# Mutations in a minibinder against a Bacillus cereus phage ABA sandwich domain

The target was the phage ABA sandwich domain-containing protein from Bacillus cereus.

Target sequence: MKKEKYVWNKEYTWDELNNFEKDELVAIFVMELDSIVGTEPNIEWYYNKYLEGGFHYTTFLPDALTLVRVLTKDNDIQFAVKYNGKEFMCCFHSITKTPIYSCCKTLEEAICLAALRHCKIEI

Starting binder sequence: MAEIELSRALEKILKEDNELEIIAVRGGKVYFRIAGSDDDGTHYHLFVVSIEEFEEFLQDLSEKIKKRRKR

All structures and binding changes were computed predictions, not laboratory measurements.

## 1. Mutant E19R

E19R was predicted to be harmful relative to the starting design, the initial reference. Glu19, in the binder's first strand, had formed a salt bridge with target Lys82 and a hydrogen bond with target Tyr101. The mutant could not be placed on the target with confidence. Arginine's bulky, positive guanidinium group may have fitted poorly where the carboxylate had been.

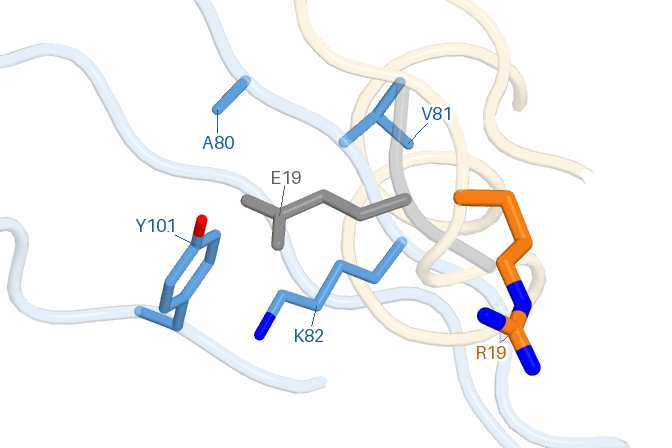
E19R laid onto the reference pose near target Ala80, Val81, Lys82 and Tyr101, with the old side chain gray, the new one orange and target residues blue. The close-ups each come from a single predicted structure, whose polar contacts are dashed; the text counts only contacts that most of the models share.

## 2. Mutant E55Q

Computed binding went down sharply with E55Q. In the binder's second helix, Glu55 had rested against target Leu65 and formed a salt bridge with target Arg69, whereas the mutant had no reliable binding mode. Glutamine keeps nearly the same shape but lacks the charge, which suggested that the ion pair was important.

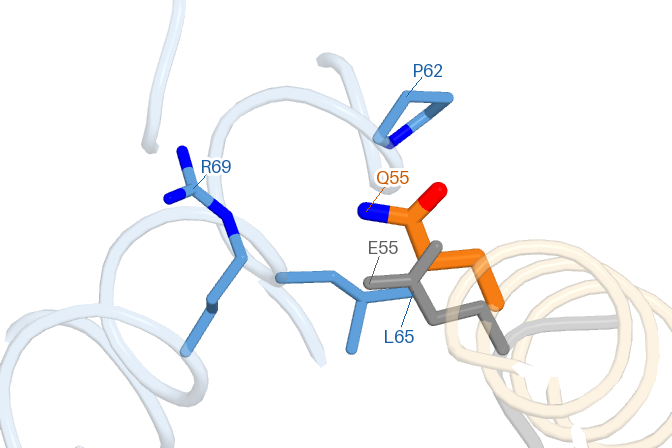
E55Q with target Pro62, Leu65 and Arg69.

## 3. Mutant I13Y + R26M + L61K

I13Y + R26M + L61K was far inferior by the score, and its placement was uncertain. Binder Ile13 and Arg26 had only grazed target Tyr83 and Asn75, respectively, while binder Leu61, in the second helix, had packed against target Phe88. A charge at that hydrophobic contact was a plausible cause, although the three effects could not be separated.

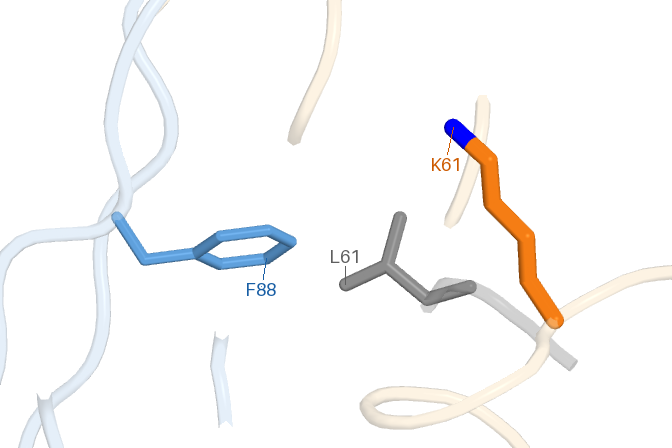
L61K laid onto the reference pose beside target Phe88.

## 4. Mutant E16Y + L58Y

E16Y + L58Y was predicted to be very harmful and yielded no dependable complex. Binder Glu16, in a loop, had lightly touched target Tyr83 and Asn84, and binder Leu58, in the second helix, had lain against target Leu107. A rigid ring with a polar hydroxyl may have suited the latter site poorly, but neither tyrosine was tested alone.

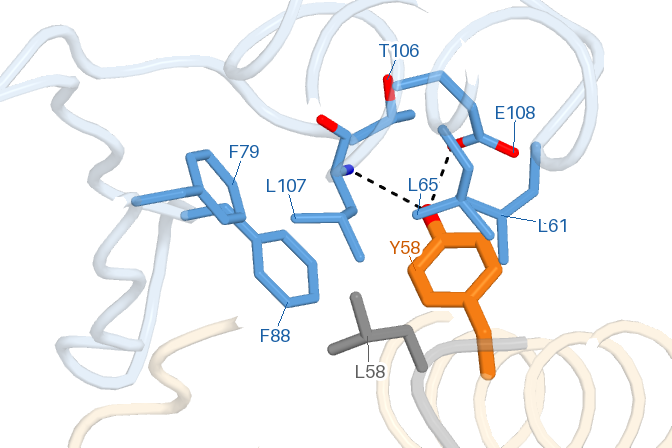
L58Y among target Leu61, Leu65, Phe79, Phe88, Thr106, Leu107 and Glu108.

## 5. Mutant L61T

With L61T alone, computed binding fell steeply, and the binder's position became unclear. Threonine is shorter and more polar than leucine and less favorable in a helix. The result suggested that binder position 61 needed a sizeable nonpolar side chain to cover target Phe88.

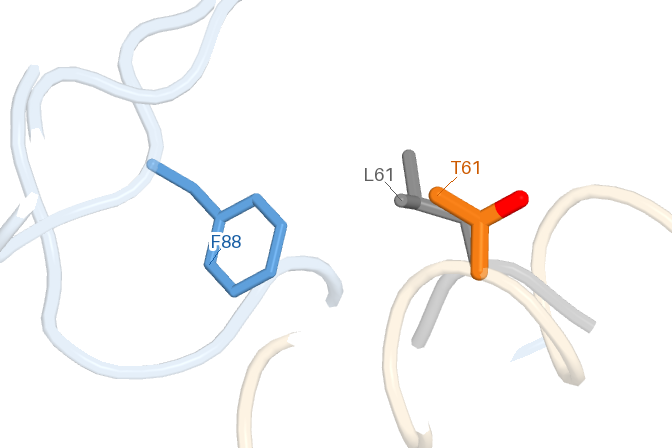
L61T beside target Phe88.

## 6. Mutant E52P + I65L

E52P + I65L was much inferior by the score, with no well-defined complex. Both positions lay in the binder's second helix, where Glu52 had brushed target Arg69 and Ile65 had contacted target Tyr83 and Phe88. Proline lacks a backbone NH and may have distorted the helix, though leucine's different branching could also have disturbed the fit.

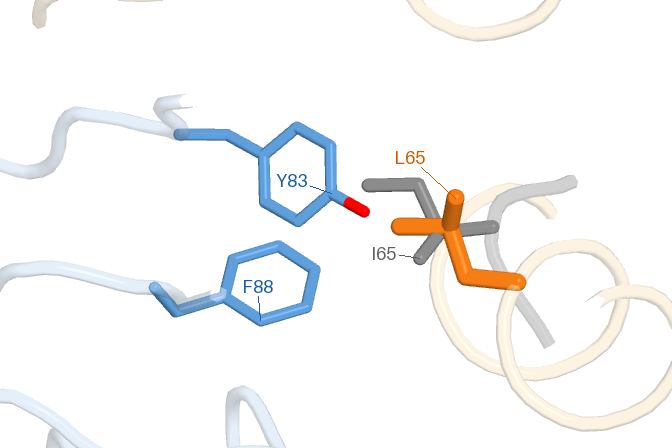
I65L with target Tyr83 and Phe88.

## 7. Mutant E16R + L20A + S62A

E16R + L20A + S62A was predicted to be harmless and left the reference in place. Binder Ala20 lost leucine's packing against target Val81 but kept the backbone hydrogen bond to it, a strand pairing that needs no particular side chain. Binder Ala62 still met target Leu107, and Arg16 remained peripheral. New contacts from binder Glu21 to target Ala80 and His93 may have offset the lost packing.

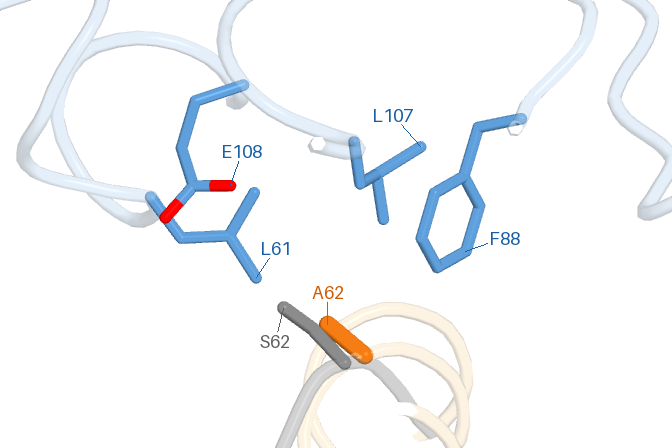
S62A with target Leu61, Phe88, Leu107 and Glu108.

## 8. Mutant L58M

Computed binding went up markedly with L58M, and this mutant became the reference. Binder Leu58 had packed against target Leu107, whereas Met58 reached both Leu107 and Leu65 of the target. The long, flexible, unbranched side chain probably filled the hydrophobic space between them better. Binder Glu19 also gained a contact with target Ala80.

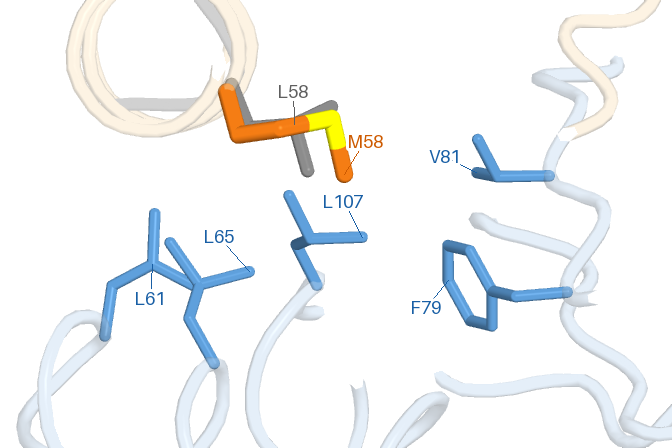
L58M among target Leu61, Leu65, Phe79, Val81 and Leu107.

## 9. Mutant A24I + L61V

A24I + L61V was inferior to the new reference by the score. Ile24, in the binder's first strand, gained a contact with target Asn75, and binder Glu16 and Asp17 engaged target residues 83 to 85. However, binder Val61 made no steady contact in place of leucine's with target Phe88, and binder Met58 lost target Leu107. Valine may have been too short, with the hydrophobic losses outweighing the peripheral gains.

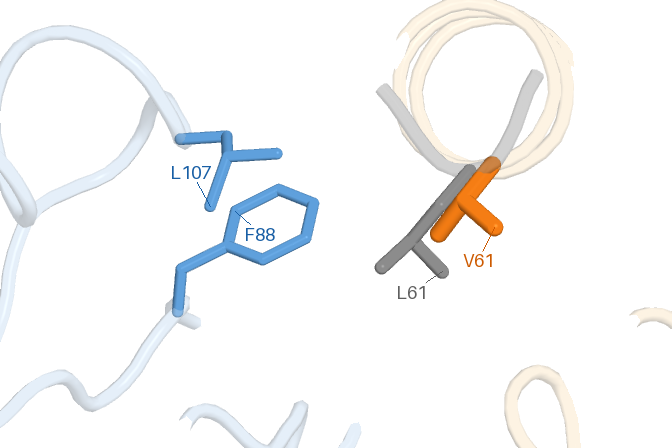
L61V with target Phe88 and Leu107.

## 10. Mutant I23L

I23L was predicted to be harmful. This residue of the binder's first strand made only slight contact with target Gln78 before and after, so the contacts did not explain the result. Isoleucine's greater preference for strands was one possible reason.

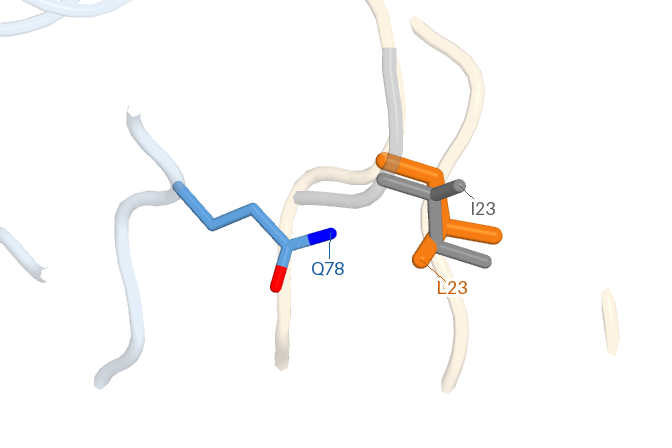
I23L beside target Gln78.

## 11. Mutant E19D

E19D sent computed binding far down and left the complex poorly defined. In the reference, binder Glu19 lay across target Ala80 and Lys82 and hydrogen-bonded to target Tyr101. Aspartate retains the charge but is one methylene shorter and less suited to strands. Negative charge alone was therefore insufficient, and reach probably mattered.

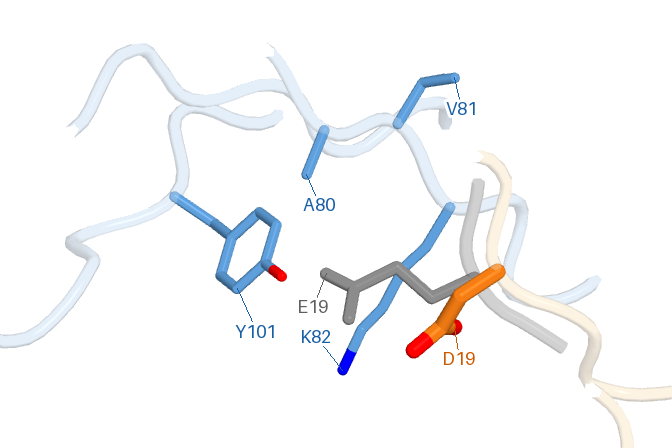
E19D with target Ala80, Val81, Lys82 and Tyr101.

## 12. Mutant V49I

V49I was level with the reference by the score and was not carried forward. Neither valine nor isoleucine at this position in the binder's third strand made lasting contact with the target. Both are hydrophobic and beta-branched, so the exchange probably altered little.

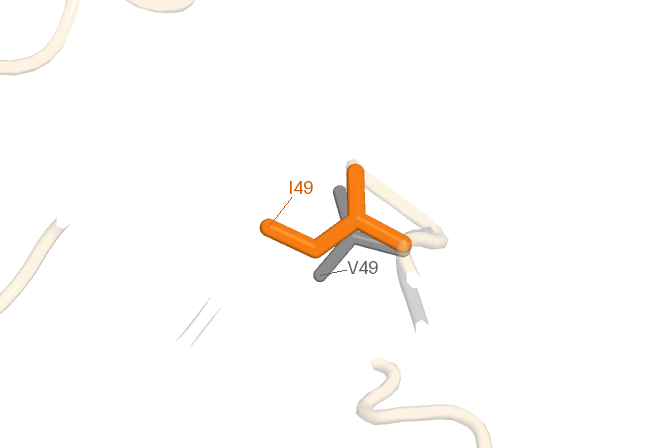
V49I, with no target residue close enough to be drawn.

## 13. Mutant L14F + E19D

L14F + E19D was predicted to be strongly harmful, and no convincing arrangement emerged. Leu14, in the binder's first helix, had been in marginal contact with target Tyr83. Because E19D had caused a large decline by itself, the result showed only that Phe14 did not rescue it.

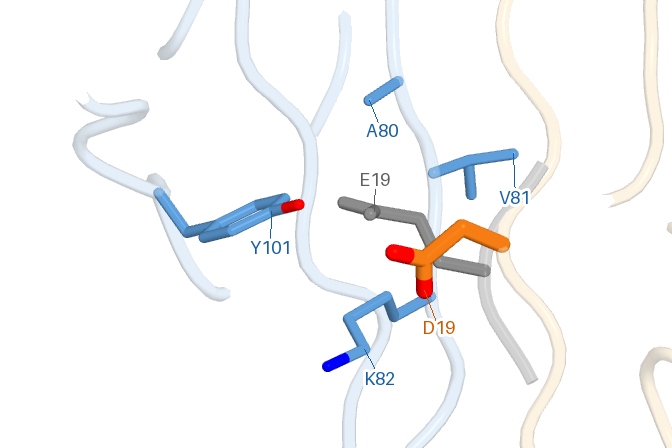
E19D in the double mutant, with target Ala80, Val81, Lys82 and Tyr101.

## 14. Mutant I13T + I65K + R69D

Computed binding dropped heavily for I13T + I65K + R69D, which could not be positioned reliably. Binder Ile13 had been peripheral, but Ile65 had packed against target Tyr83 and Phe88. Binder Arg69, in the loop after the second helix, had hydrogen-bonded to the backbone of target Lys86 and Lys105. Aspartate cannot donate such bonds, and lysine brought charge to an aromatic patch, so either change could have been responsible.

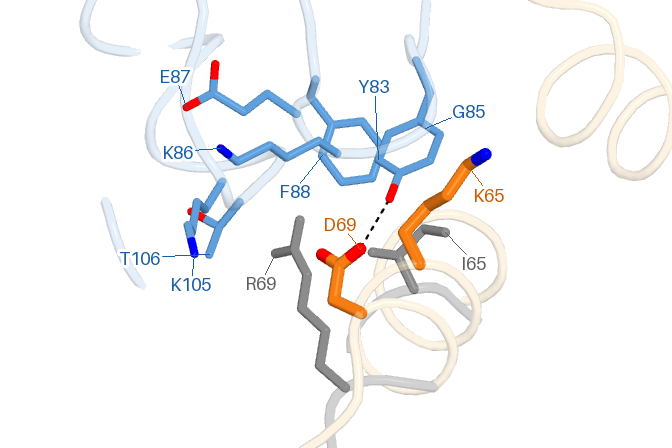
R69D and I65K with target Tyr83, Gly85, Lys86, Glu87, Phe88, Lys105 and Thr106.

## 15. Mutant L61I + I65A + R68V

L61I + I65A + R68V was superior by the score and replaced the reference. In the binder's second helix, Ile61 retained the contact with target Phe88, and Ala65 still touched target Tyr83 and Phe88 despite its size. Position 68 had no steady target contact before or after. Binder Leu14 now packed against target Tyr83. The smaller alanine may have let the partners settle closer, but no single mutation could be credited.

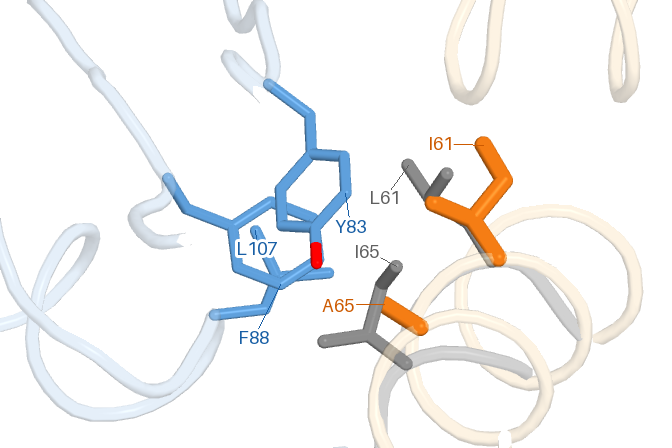
I65A and L61I with target Tyr83, Phe88 and Leu107.

## 16. Mutant L14V + I22V

L14V + I22V was predicted to be helpful, and both mutations were carried into the reference. Binder Val14 stayed against target Tyr83. Val22, in the binder's first strand, kept its packing and backbone hydrogen bond with target Phe79 and added target Val68.

Binder Ile51 packed against target Arg69, and binder Ala65 and Lys70 gained backbone hydrogen bonds to target Tyr83 and Gly85, respectively, while binder Glu21 lost target Ala80. Together, the two smaller side chains may have allowed a snugger fit.

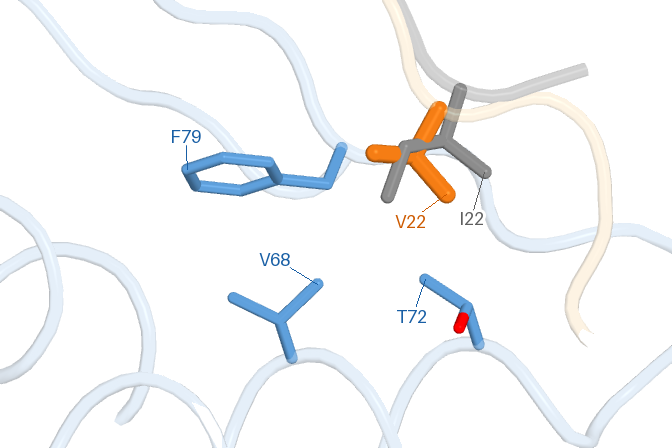
I22V with target Val68, Thr72 and Phe79.

## 17. Mutant D17T + L20F + E21S

D17T + L20F + E21S lowered computed binding substantially. Binder Phe20 preserved both the backbone bond and the packing with target Val81, and Thr17 remained peripheral, but Ser21 gave up glutamate's packing against target Gln78. Farther away, binder Arg69 and Lys70 lost their hydrogen bonds to target Tyr83 and Gly85, respectively, although Arg69 gained packing against target Lys86. The changes in the strand may have shifted the binder, but their individual roles were unresolved.

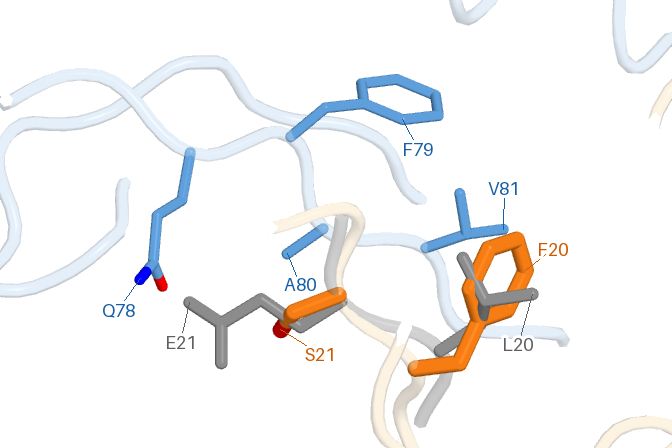
L20F and E21S with target Gln78, Phe79, Ala80 and Val81.

## 18. Mutant E19K + Q59Y + S62Q

E19K + Q59Y + S62Q was predicted to be harmless, and the reference was retained. Binder Lys19 still lay across target Ala80 and Lys82 but lost the hydrogen bond to target Tyr101. Binder Tyr59 contacted target Pro62 as well as Leu61, and binder Gln62 met target Phe88 and hydrogen-bonded to target Glu108 and the Leu107 backbone.

Binder Asp17 gained a salt bridge with target Lys82 and binder Glu55 reached target Pro62, while binder Leu20 and Glu21 lost packing. Gains and losses apparently balanced, and a positive charge at position 19 was tolerated in this combination.

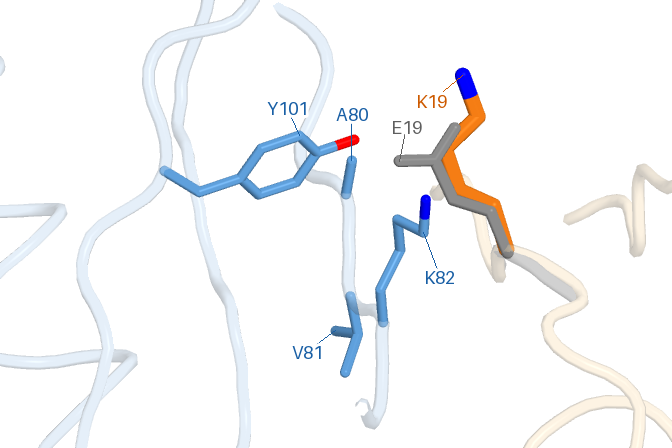
E19K with target Ala80, Val81, Lys82 and Tyr101.

## Final design and target preferences

The best design was mutant 16, which carried L14V + I22V + L58M + L61I + I65A + R68V. It was far superior to the starting design by the score, and its interface was predicted with confidence.

Final binder sequence: MAEIELSRALEKIVKEDNELEVIAVRGGKVYFRIAGSDDDGTHYHLFVVSIEEFEEFMQDISEKAKKVRKR

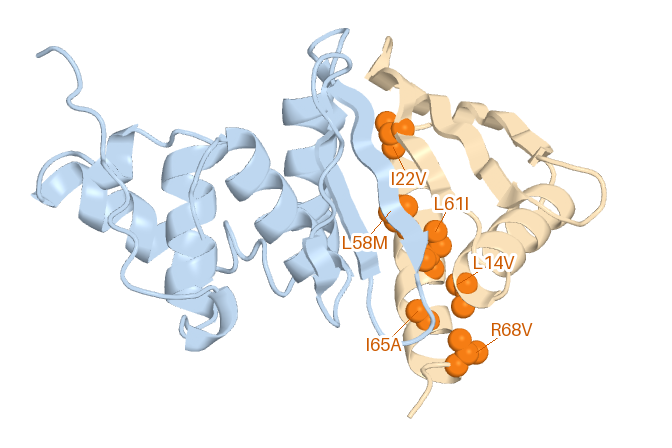
The final complex, with the target pale blue, the binder pale orange and side chains that differ from the start as orange spheres.

The predictions favored a binder strand paired through positions 20 and 22 with target Val81 and Phe79, beside a helix covering the target's hydrophobic patch. In the helix, they favored flexible methionine at 58 against target Leu65 and Leu107, leucine or isoleucine at 61 against target Phe88, and glutamate at 55 opposite target Arg69. The best design also had small nonpolar residues at 14, 22 and 65, all introduced in combinations, and kept Arg69 to donate hydrogen bonds to the target backbone. Position 19 appeared to need length, with glutamate the best-supported choice and lysine tolerated alongside other changes.

The predictions disfavored aspartate or arginine at binder position 19, leucine at 23, loss of the charge at 55, and threonine at 61. Evidence from combined mutants also argued, less firmly, against proline in the second helix, tyrosine at 58, valine at 61, lysine at 61 or 65, and aspartate at 69.